# Substitutions in a minibinder against a Fis family transcriptional regulator

The target, a Fis family transcriptional regulator from *Paraburkholderia caballeronis*: MSRKTRERRPGPARPPRTQGKSLLLPMAQSLAMQVSIDNHLTLEVLRRGAAESFHLASLRQATYFAMLLNAAGYGDARPGLFRETDDAITRCHASSEQTGIWRIDDDAFDLLCEVLTLHDRQLATVPMYGLMDATRKLQKAAQK

The starting binder, 69 residues long: MTREERREIMREAYEILQELLNLIFDAIDEILDGGDDDEDDEEAARLFELAMEVEYYFRRFMRALARQR

Predicted complex (target, then binder):
């Protein structure tokens, strides 16, 4: 079915497509809130040292997602926020691998609070095409 | 099941989720690449929201599993 539509649009020389109306709207508000709550719960579990490696991995993914959205014009992050946060996550990852205890320190917690505060606004307001584009970039980076 | 076995299951499950999400996003890209009318855009948006919902419920499941013992 959708394969026939693809055949109608030959060649890469055409200008970029105009976004459809559904892609100009943010995701459903209840879903955005669910994702935001999940990110903050993950942060709390890491703060308490009751986490597993996937908790920290998911916050690194959220940080990169927020960074890509901010680079696309969705956000007002201060210079260095994402670099400092990624550095802090890397430090906590290395420490947690040595100890077997998955936790973050106070500095990493504060940085992640800044990132998640920004990301809550992004999830609530970024149009679907922006979210989908940033998700695709994140997927390609993770496959390396 | 032991704590160590649970940790290994959780790590494997997280990796499988990432592979599943990659397949879903590839399918969404096919829809957008093959068409650009409102119907195709609505389908892509719906599928993307479903993918986000799958990830959300998966993470809820993982938290429940991590709390055991």
């Amino acid at each position: 079915m959708s394969r026939k539509t693809r055949e109608r649009r030959p060649g890469p020389a055409r200008p970029p497509r105009t976004q459809g109306k559904s892609l100009l709207l943010p995701m459903a508000q209840s879903l955005a809130m669910q994702v935001s709550i999940d990110n903050h719960l993950t942060l709390e579990v890491l703060r308490r040292g009751a986490a597993e490696s996937f908790h920290l991995a998911s916050l690194r993914q959220a940080t990169y997602f927020a960074m890509l959205l901010n680079a696309a014009g969705y956000g007002d992050a201060r210079p260095g926020l994402f670099r400092e946060t990624d550095d802090a996550i890397t430090r906590c990852h290395a420490s947690s691998e040595q100890t077997g205890i998955w936790r973050i320190d106070d500095d990493a917690f504060d940085l992640l609070c800044e990132v998640l505060t920004l990301h809550d606004r992004q999830l609530a307001t970024v149009p679907m095409y922006g979210l989908m584009d940033a998700t695709r970039k994140l997927q390609k980076a993770a496959q390396k | 099941m032991t704590r160590e076995e649970r940790r290994e299951i959780m790590r494997e499950a997280y990796e499988i989720l990432q592979e599943l999400l990659n397949l879903i996003f590839d399918a969404i890209d096919e829809i957008l690449d093959g068409g650009d009318d409102d119907e195709d855009d609505e389908e892509a948006a719906r599928l993307f929201e479903l993918a986000m919902e799958v990830e959300y419920y998966f993470r809820r499941f993982m938290r429940a599993l991590a709390r055991q013992r």

The binder's two helices, joined by an acidic loop, lay across a largely helical surface of the target. At one end of the site, target residues Leu23, Met27, Leu31, Met128, Leu131 and Met132 formed a nonpolar patch, with Thr135, Arg136 and Gln139 alongside and Arg17 near the binder's loop. Toward the other end lay the target's polar Gln34, Asp38 and Gln61, followed by Glu52 and Phe54.

All structures and binding outcomes described here came from computational prediction, not from experiment. Each variant was built on and compared with the template, the best design up to that point, beginning with the starting binder.

## R7K and M62I

In the binder's first helix, Arg7 formed a salt bridge with target Glu52, while Met62 in the second helix rested against target Phe54. The variant replaced them with lysine and isoleucine.

Computed binding went down, and the template was kept. Ile62 still reached Phe54, but Lys7 held no steady contact. Lysine retains the charge yet lacks arginine's broad hydrogen-bonding group, which may explain the decline, although M62I could also have contributed.

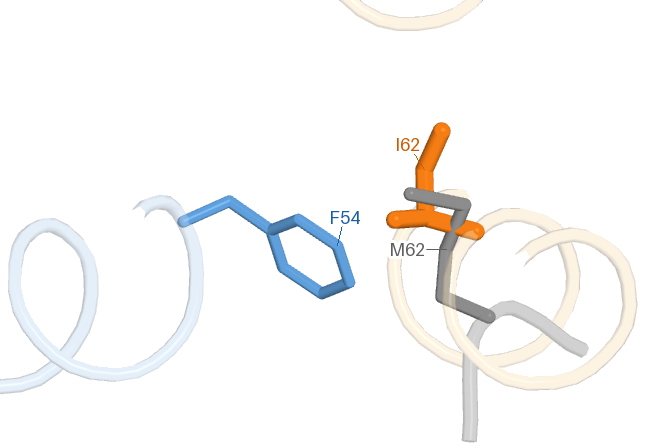
M62I beside target Phe54, with the old side chain in gray, the new one in orange and the target in blue. Throughout, dashed lines are the polar contacts of just the one model drawn; only those that persist from model to model count as bonds in the text.

## D26M and A44L

Two marginal binder positions received larger nonpolar side chains. Asp26, in the first helix, had only grazed target Gln139, and Ala44, in the second, had scarcely reached target Met132.

The pair lowered computed binding and was discarded. Met26 found no lasting partner, whereas Leu44 packed against target Leu23 and Met132, and binder Leu32 and Ala45 gained contacts too. The added packing does not explain the result, though an unpartnered methionine near a polar surface may have carried a cost.

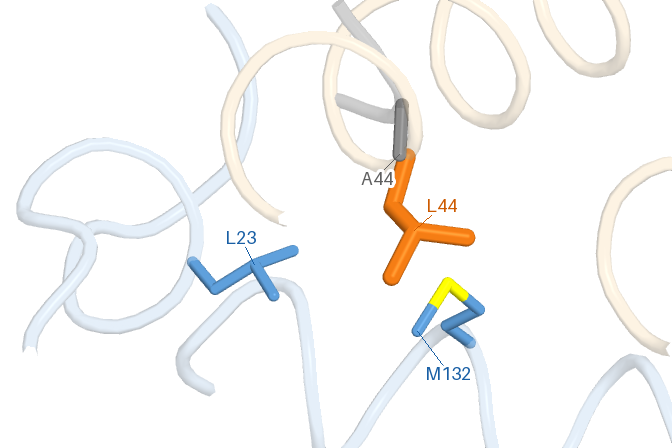
A44L with target Leu23 and Met132.

## R7Y

Binder Arg7, the salt-bridge partner of target Glu52, was changed to tyrosine.

Computed binding fell, so arginine stayed. Tyr7 merely brushed target Ser53, and the distant salt bridge between binder Asp36 and target Arg17 also disappeared. Both lysine and tyrosine had failed to hold Glu52, suggesting that this position needs arginine's reach and shape as well as its charge.

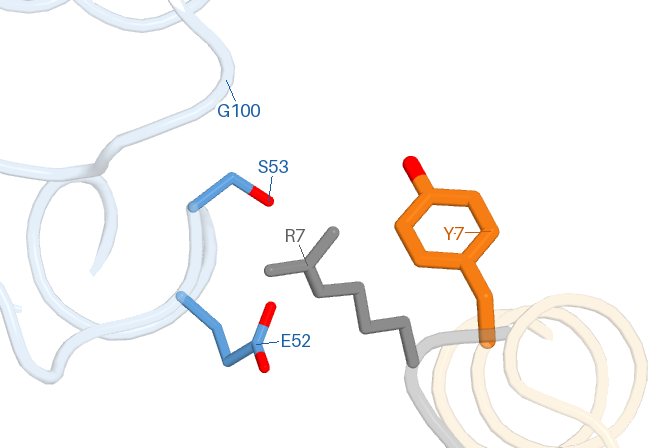
R7Y with target Glu52, Ser53 and Gly100.

## E49L

Glu49, in the binder's second helix, lay against target Met27, Leu31 and Met128 and hydrogen-bonded to the backbone of target Ala28. Leucine took its place.

Computed binding dropped sharply, and the substitution was rejected. Leu49 kept both methionine contacts but lost Leu31 and the hydrogen bond. New bonds from binder Glu42 to target Ser22 did not compensate. Glutamate probably suits this spot because its carbon stem can pack against nonpolar neighbors while its carboxylate satisfies a backbone group.

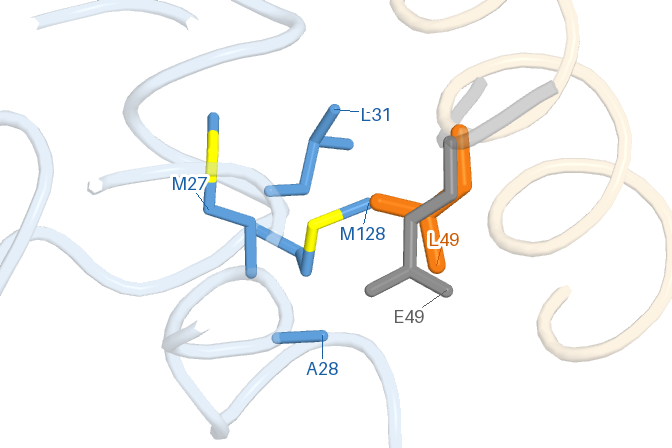
E49L among target Met27, Ala28, Leu31 and Met128.

## F25L and E30L

Leucine was introduced twice in the binder's first helix: at Phe25, which packed against target Thr135, and at Glu30, which had no steady partner.

Computed binding was essentially unchanged, and the template remained. Leu25 touched target Thr135, Arg136 and Gln139, with a backbone hydrogen bond to Arg136, while Leu30 stayed out of the interface. An aromatic ring therefore seemed dispensable at position 25. The bridge from binder Asp36 to target Arg17 was again absent, this time with no evident penalty.

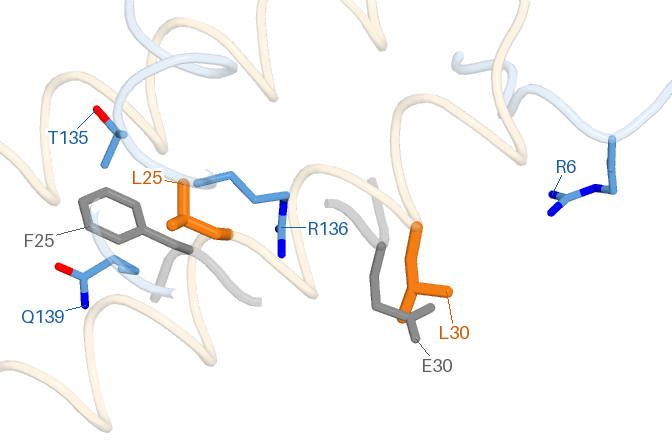
F25L and E30L with target Arg6, Thr135, Arg136 and Gln139.

## D41H

Near the start of the binder's second helix, Asp41 touched target Gly20 and Leu23 and hydrogen-bonded to the Gly20 backbone. It became histidine.

This variant was set aside because computed binding went down. His41 retained only the Leu23 contact, and binder Asp36 lost its bridge to target Arg17. A compact carboxylate probably fits this target loop better than a bulkier, mostly neutral ring.

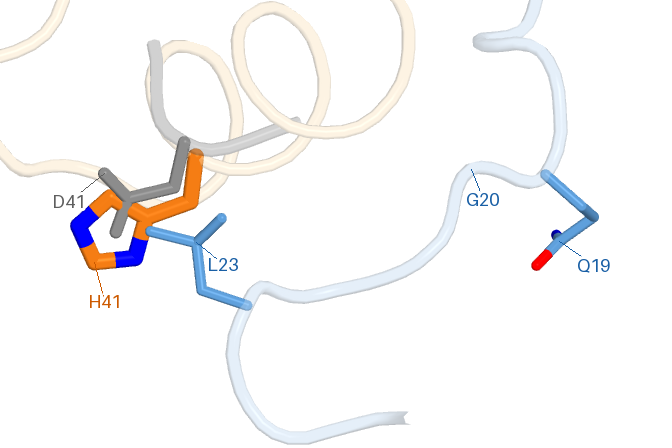
D41H with target Gln19, Gly20 and Leu23.

## E42Q

The neighboring binder residue, Glu42, made only glancing contact with target Ser22. Glutamine removed its charge while preserving its size.

Computed binding held level, and glutamate was retained. Gln42 touched Ser22 just as lightly, so the charge appeared to matter little here. Elsewhere, binder Arg7 gained a hydrogen bond to the backbone of target Gly100, and the bridge from binder Asp36 to target Arg17 lapsed.

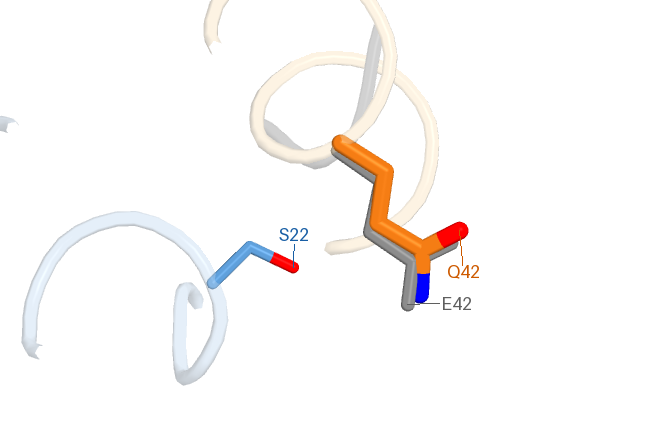
E42Q beside target Ser22.

## N22L

Asn22, in the binder's first helix, packed against target Gln139 and made hydrogen bonds to it, including through the backbone. It was replaced by leucine.

There was no appreciable change in computed binding, and the template stood. Leu22 kept the packing without the hydrogen bonds, and binder Asp36 again parted from target Arg17. Exposed hydrogen bonds compete with water, which may be why these could be lost so cheaply.

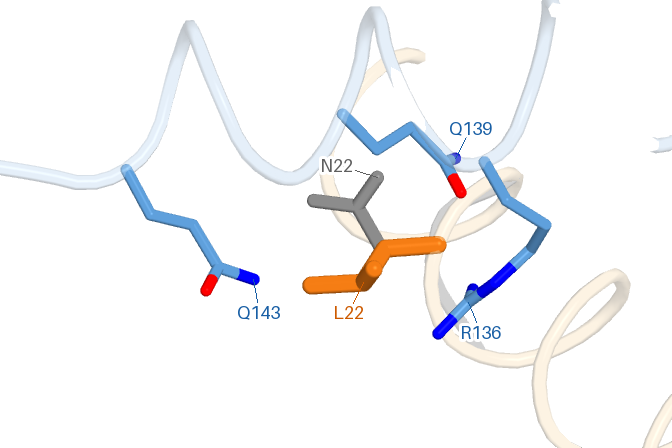
N22L with target Arg136, Gln139 and Gln143.

## E49L and A66S

This variant combined leucine at binder Glu49, the residue bonded to the backbone of target Ala28, with serine at Ala66, which lightly touched target Glu52 from the end of the second helix.

Computed binding declined, and neither substitution was kept. Leu49 again lost the Ala28 bond and the Leu31 contact, the likely source of the penalty, and Ser66 had no steady partner. The fall was smaller than with E49L alone, a difference the contacts do not explain.

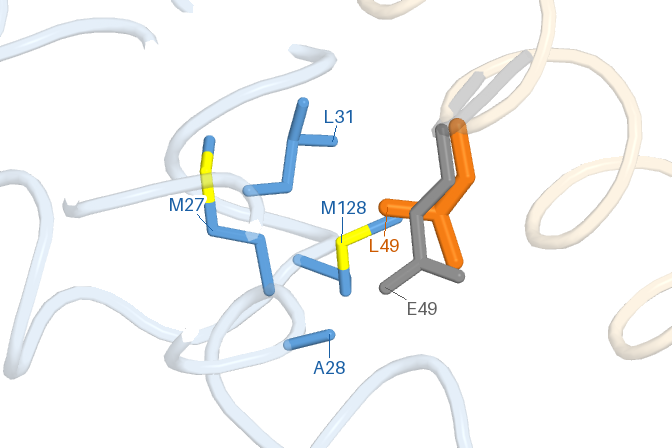
E49L with target Met27, Ala28, Leu31 and Met128.

## G34E and R60Q

Gly34, at the end of the binder's first helix, barely reached target Thr5 and Arg6, and Arg60, in the second helix, had no regular target contact. They became glutamate and glutamine, respectively.

Computed binding went up, and this variant became the template. Gln60 hydrogen-bonded to target Asp38, and binder Arg63 gained a bond to target Thr42, although binder Asp36 lost target Arg17. Glu34 made no steady contact, but glutamate generally favors a helix more than glycine does. Either the new bonds or a steadier helix could have helped, since the substitutions were not tested separately.

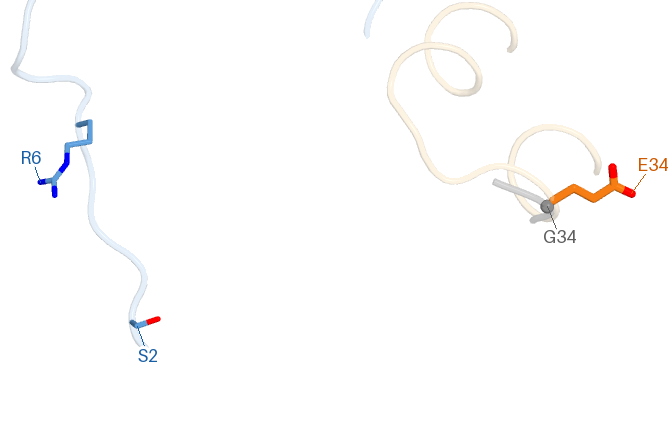
G34E with target Ser2 and Arg6.

## F48R and E49I

Binder Phe48 sat against target Met128, Leu131, Met132 and Thr135, next to Glu49 and its bond to the backbone of target Ala28. Arginine replaced the first and isoleucine the second.

Computed binding fell steeply, and the template was kept. The model could no longer place the binder with confidence, so no new contacts could be assigned. Putting a charge into the nonpolar patch while removing the neighboring hydrogen bond probably undermined the center of the interface.

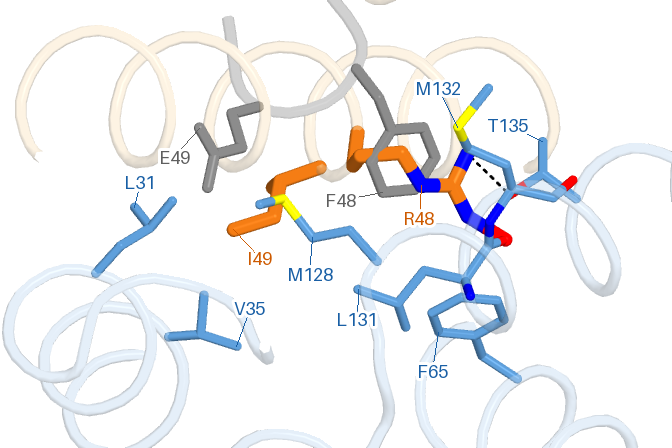
F48R and E49I with target residues including Leu31, Met128, Leu131, Met132 and Thr135.

## L32F and F48Y

Leu32, late in the binder's first helix, only skimmed target Leu23, Met132 and Arg136, and was enlarged to phenylalanine. Phe48, seated against target Met128, Leu131, Met132 and Thr135, became tyrosine.

Together they raised computed binding, and both entered the template. Phe32 packed against target Arg14, Leu23 and Met132 and made a backbone hydrogen bond to Arg14. Tyr48 preserved the old ring's packing and added hydrogen bonds to Thr135 and the Leu131 backbone. Among other gains, binder Asp33 formed a salt bridge with target Arg136. Fuller coverage of the patch and a well-placed hydroxyl are both plausible causes, and their shares cannot be separated.

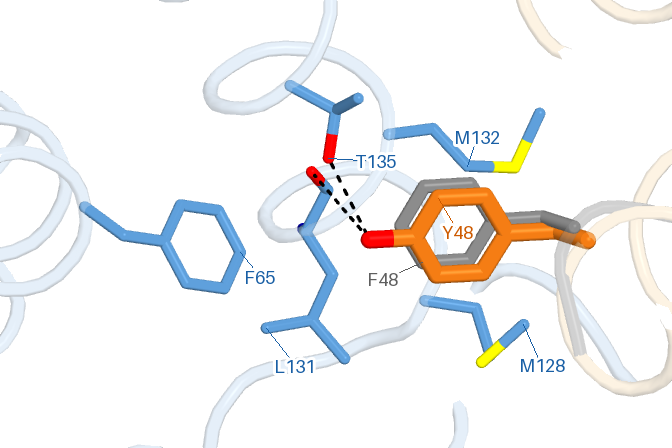
F48Y with target Phe65, Met128, Leu131, Met132 and Thr135.

## D36S

Asp36, in the binder's loop, now formed a salt bridge with target Arg6. It was changed to serine.

Computed binding stayed about where it was, so the template did too. Ser36 only brushed target Arg14 and Arg17. Asp36 had already lost or switched partners in several variants, suggesting that its salt bridges were shifting and contributed little.

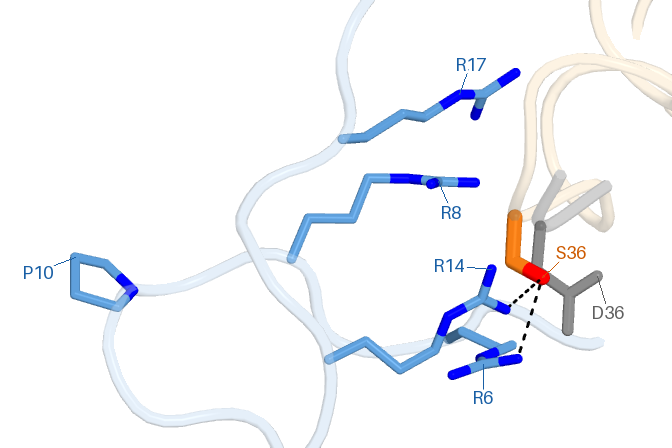
D36S with target Arg6, Arg8, Pro10, Arg14 and Arg17.

## E53D and Y56E

In the binder's second helix, Glu53 packed against target Leu31, and Tyr56 against target Gln34 and Asp38. They were replaced by aspartate and glutamate, respectively.

A large fall in computed binding ruled this variant out, and no reliable bound arrangement emerged. Glutamate at position 56 would remove a broad ring and bring negative charge near Asp38, while the shorter Asp53 might not reach Leu31. Either or both could have been responsible.

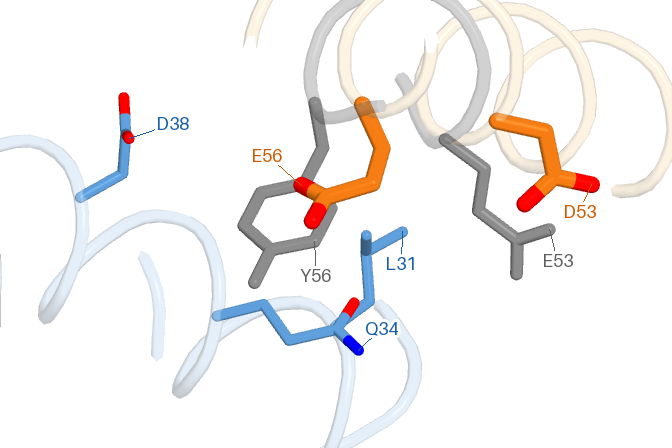
Y56E and E53D, laid onto the earlier design's pose, with target Leu31, Gln34 and Asp38.

## F25L and F32M

Binder Phe25, now against target Thr135 and Gln139, became leucine. Phe32, which touched target Arg14, Leu23 and Met132, became methionine.

Computed binding went down, and both phenylalanines were retained. Leu25 kept its contacts, but Met32 reached only Leu23, and binder Asp33 lost its bridge to target Arg136. Because F25L had been tolerated in an earlier pairing, losing the ring at position 32 was the likelier cause.

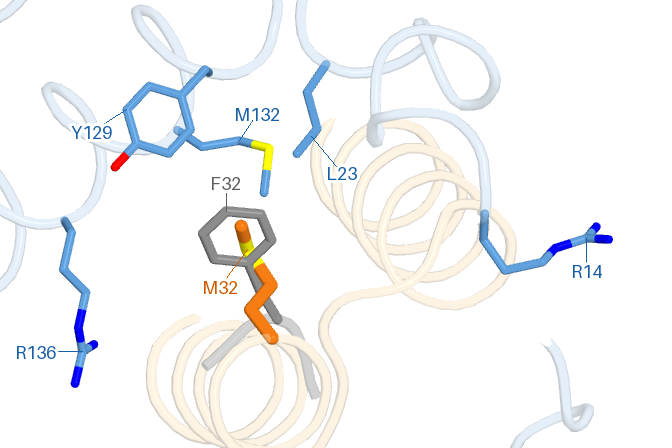
F32M with target Arg14, Leu23, Tyr129, Met132 and Arg136.

## R11A and Y48S

Arg11, in the binder's first helix, had slight contact with target Ser53 and was shortened to alanine. Tyr48, packed into the nonpolar patch and bonded to target Leu131 and Thr135, became serine.

Computed binding plunged, and the variant was dropped. Its position on the target was too uncertain to assign contacts. Serine has a hydroxyl but neither the reach nor the packing surface of tyrosine, so Y48S probably mattered more than the peripheral R11A.

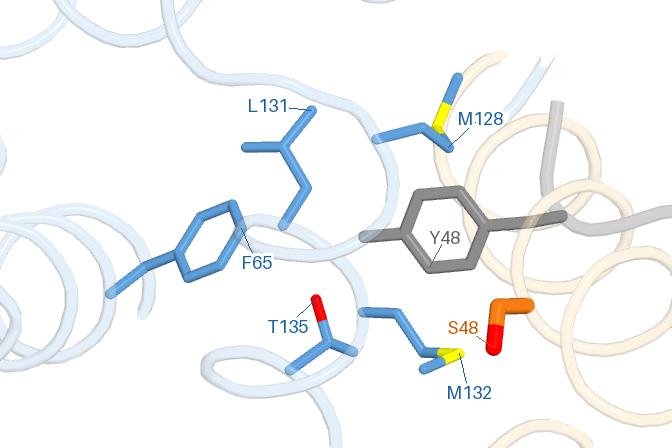
Y48S with target Phe65, Met128, Leu131, Met132 and Thr135.

## R63Q

Arg63, late in the binder's second helix, formed a salt bridge with target Asp38. Glutamine replaced it.

Computed binding rose, making this the new template. Gln63 hydrogen-bonded to target Thr42 and His55, while binder Arg59 and Gln60 engaged target Asp38. With that carboxylate otherwise partnered, a shorter, neutral amide may have fitted the neighboring polar groups better than another arginine.

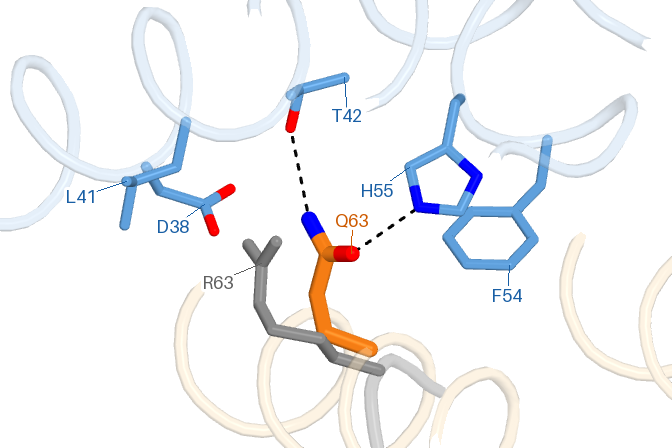
R63Q with target Asp38, Leu41, Thr42, Phe54 and His55.

## The final design

The best design overall carried L32F, G34E, F48Y, R60Q and R63Q: MTREERREIMREAYEILQELLNLIFDAIDEIFDEGDDDEDDEEAARLYELAMEVEYYFRQFMQALARQR

Its computed binding was far above that of the starting binder, and its interface was predicted with confidence.

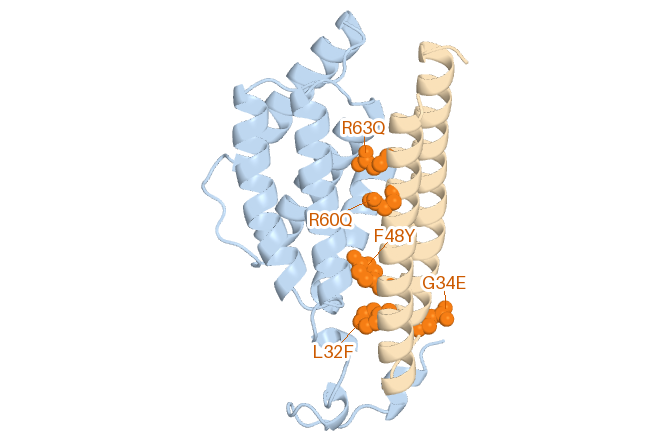
The final complex, with the target in pale blue, the binder in pale orange and the side chains that differ from the start as orange spheres.

## What the target wants from a binder

The predictions favored aromatic rings on the target's nonpolar patch: tyrosine at binder position 48, against Met128, Leu131 and Met132 and bonded to Thr135, and phenylalanine at 32, against Leu23 and Met132. They also favored keeping binder Glu49 for the target's Ala28 backbone, Asp41 beside the target loop, and Arg7 opposite target Glu52.

Around target Asp38, Thr42 and His55, the preferred design offered glutamines at binder positions 60 and 63 and retained Glu53 and Tyr56. Apart from positions 7, 41, 49 and 63, these preferences rested on paired substitutions and are less certain. Binder positions 22, 25, 30, 36 and 42 tolerated the replacements tried.

The predictions argued against a small or charged side chain at binder position 48, an aliphatic one at 49, and the combination of a shorter acid at 53 with a new acid at 56. Nonpolar surroundings alone did not justify a nonpolar substitution when the original residue also bonded to the target's backbone.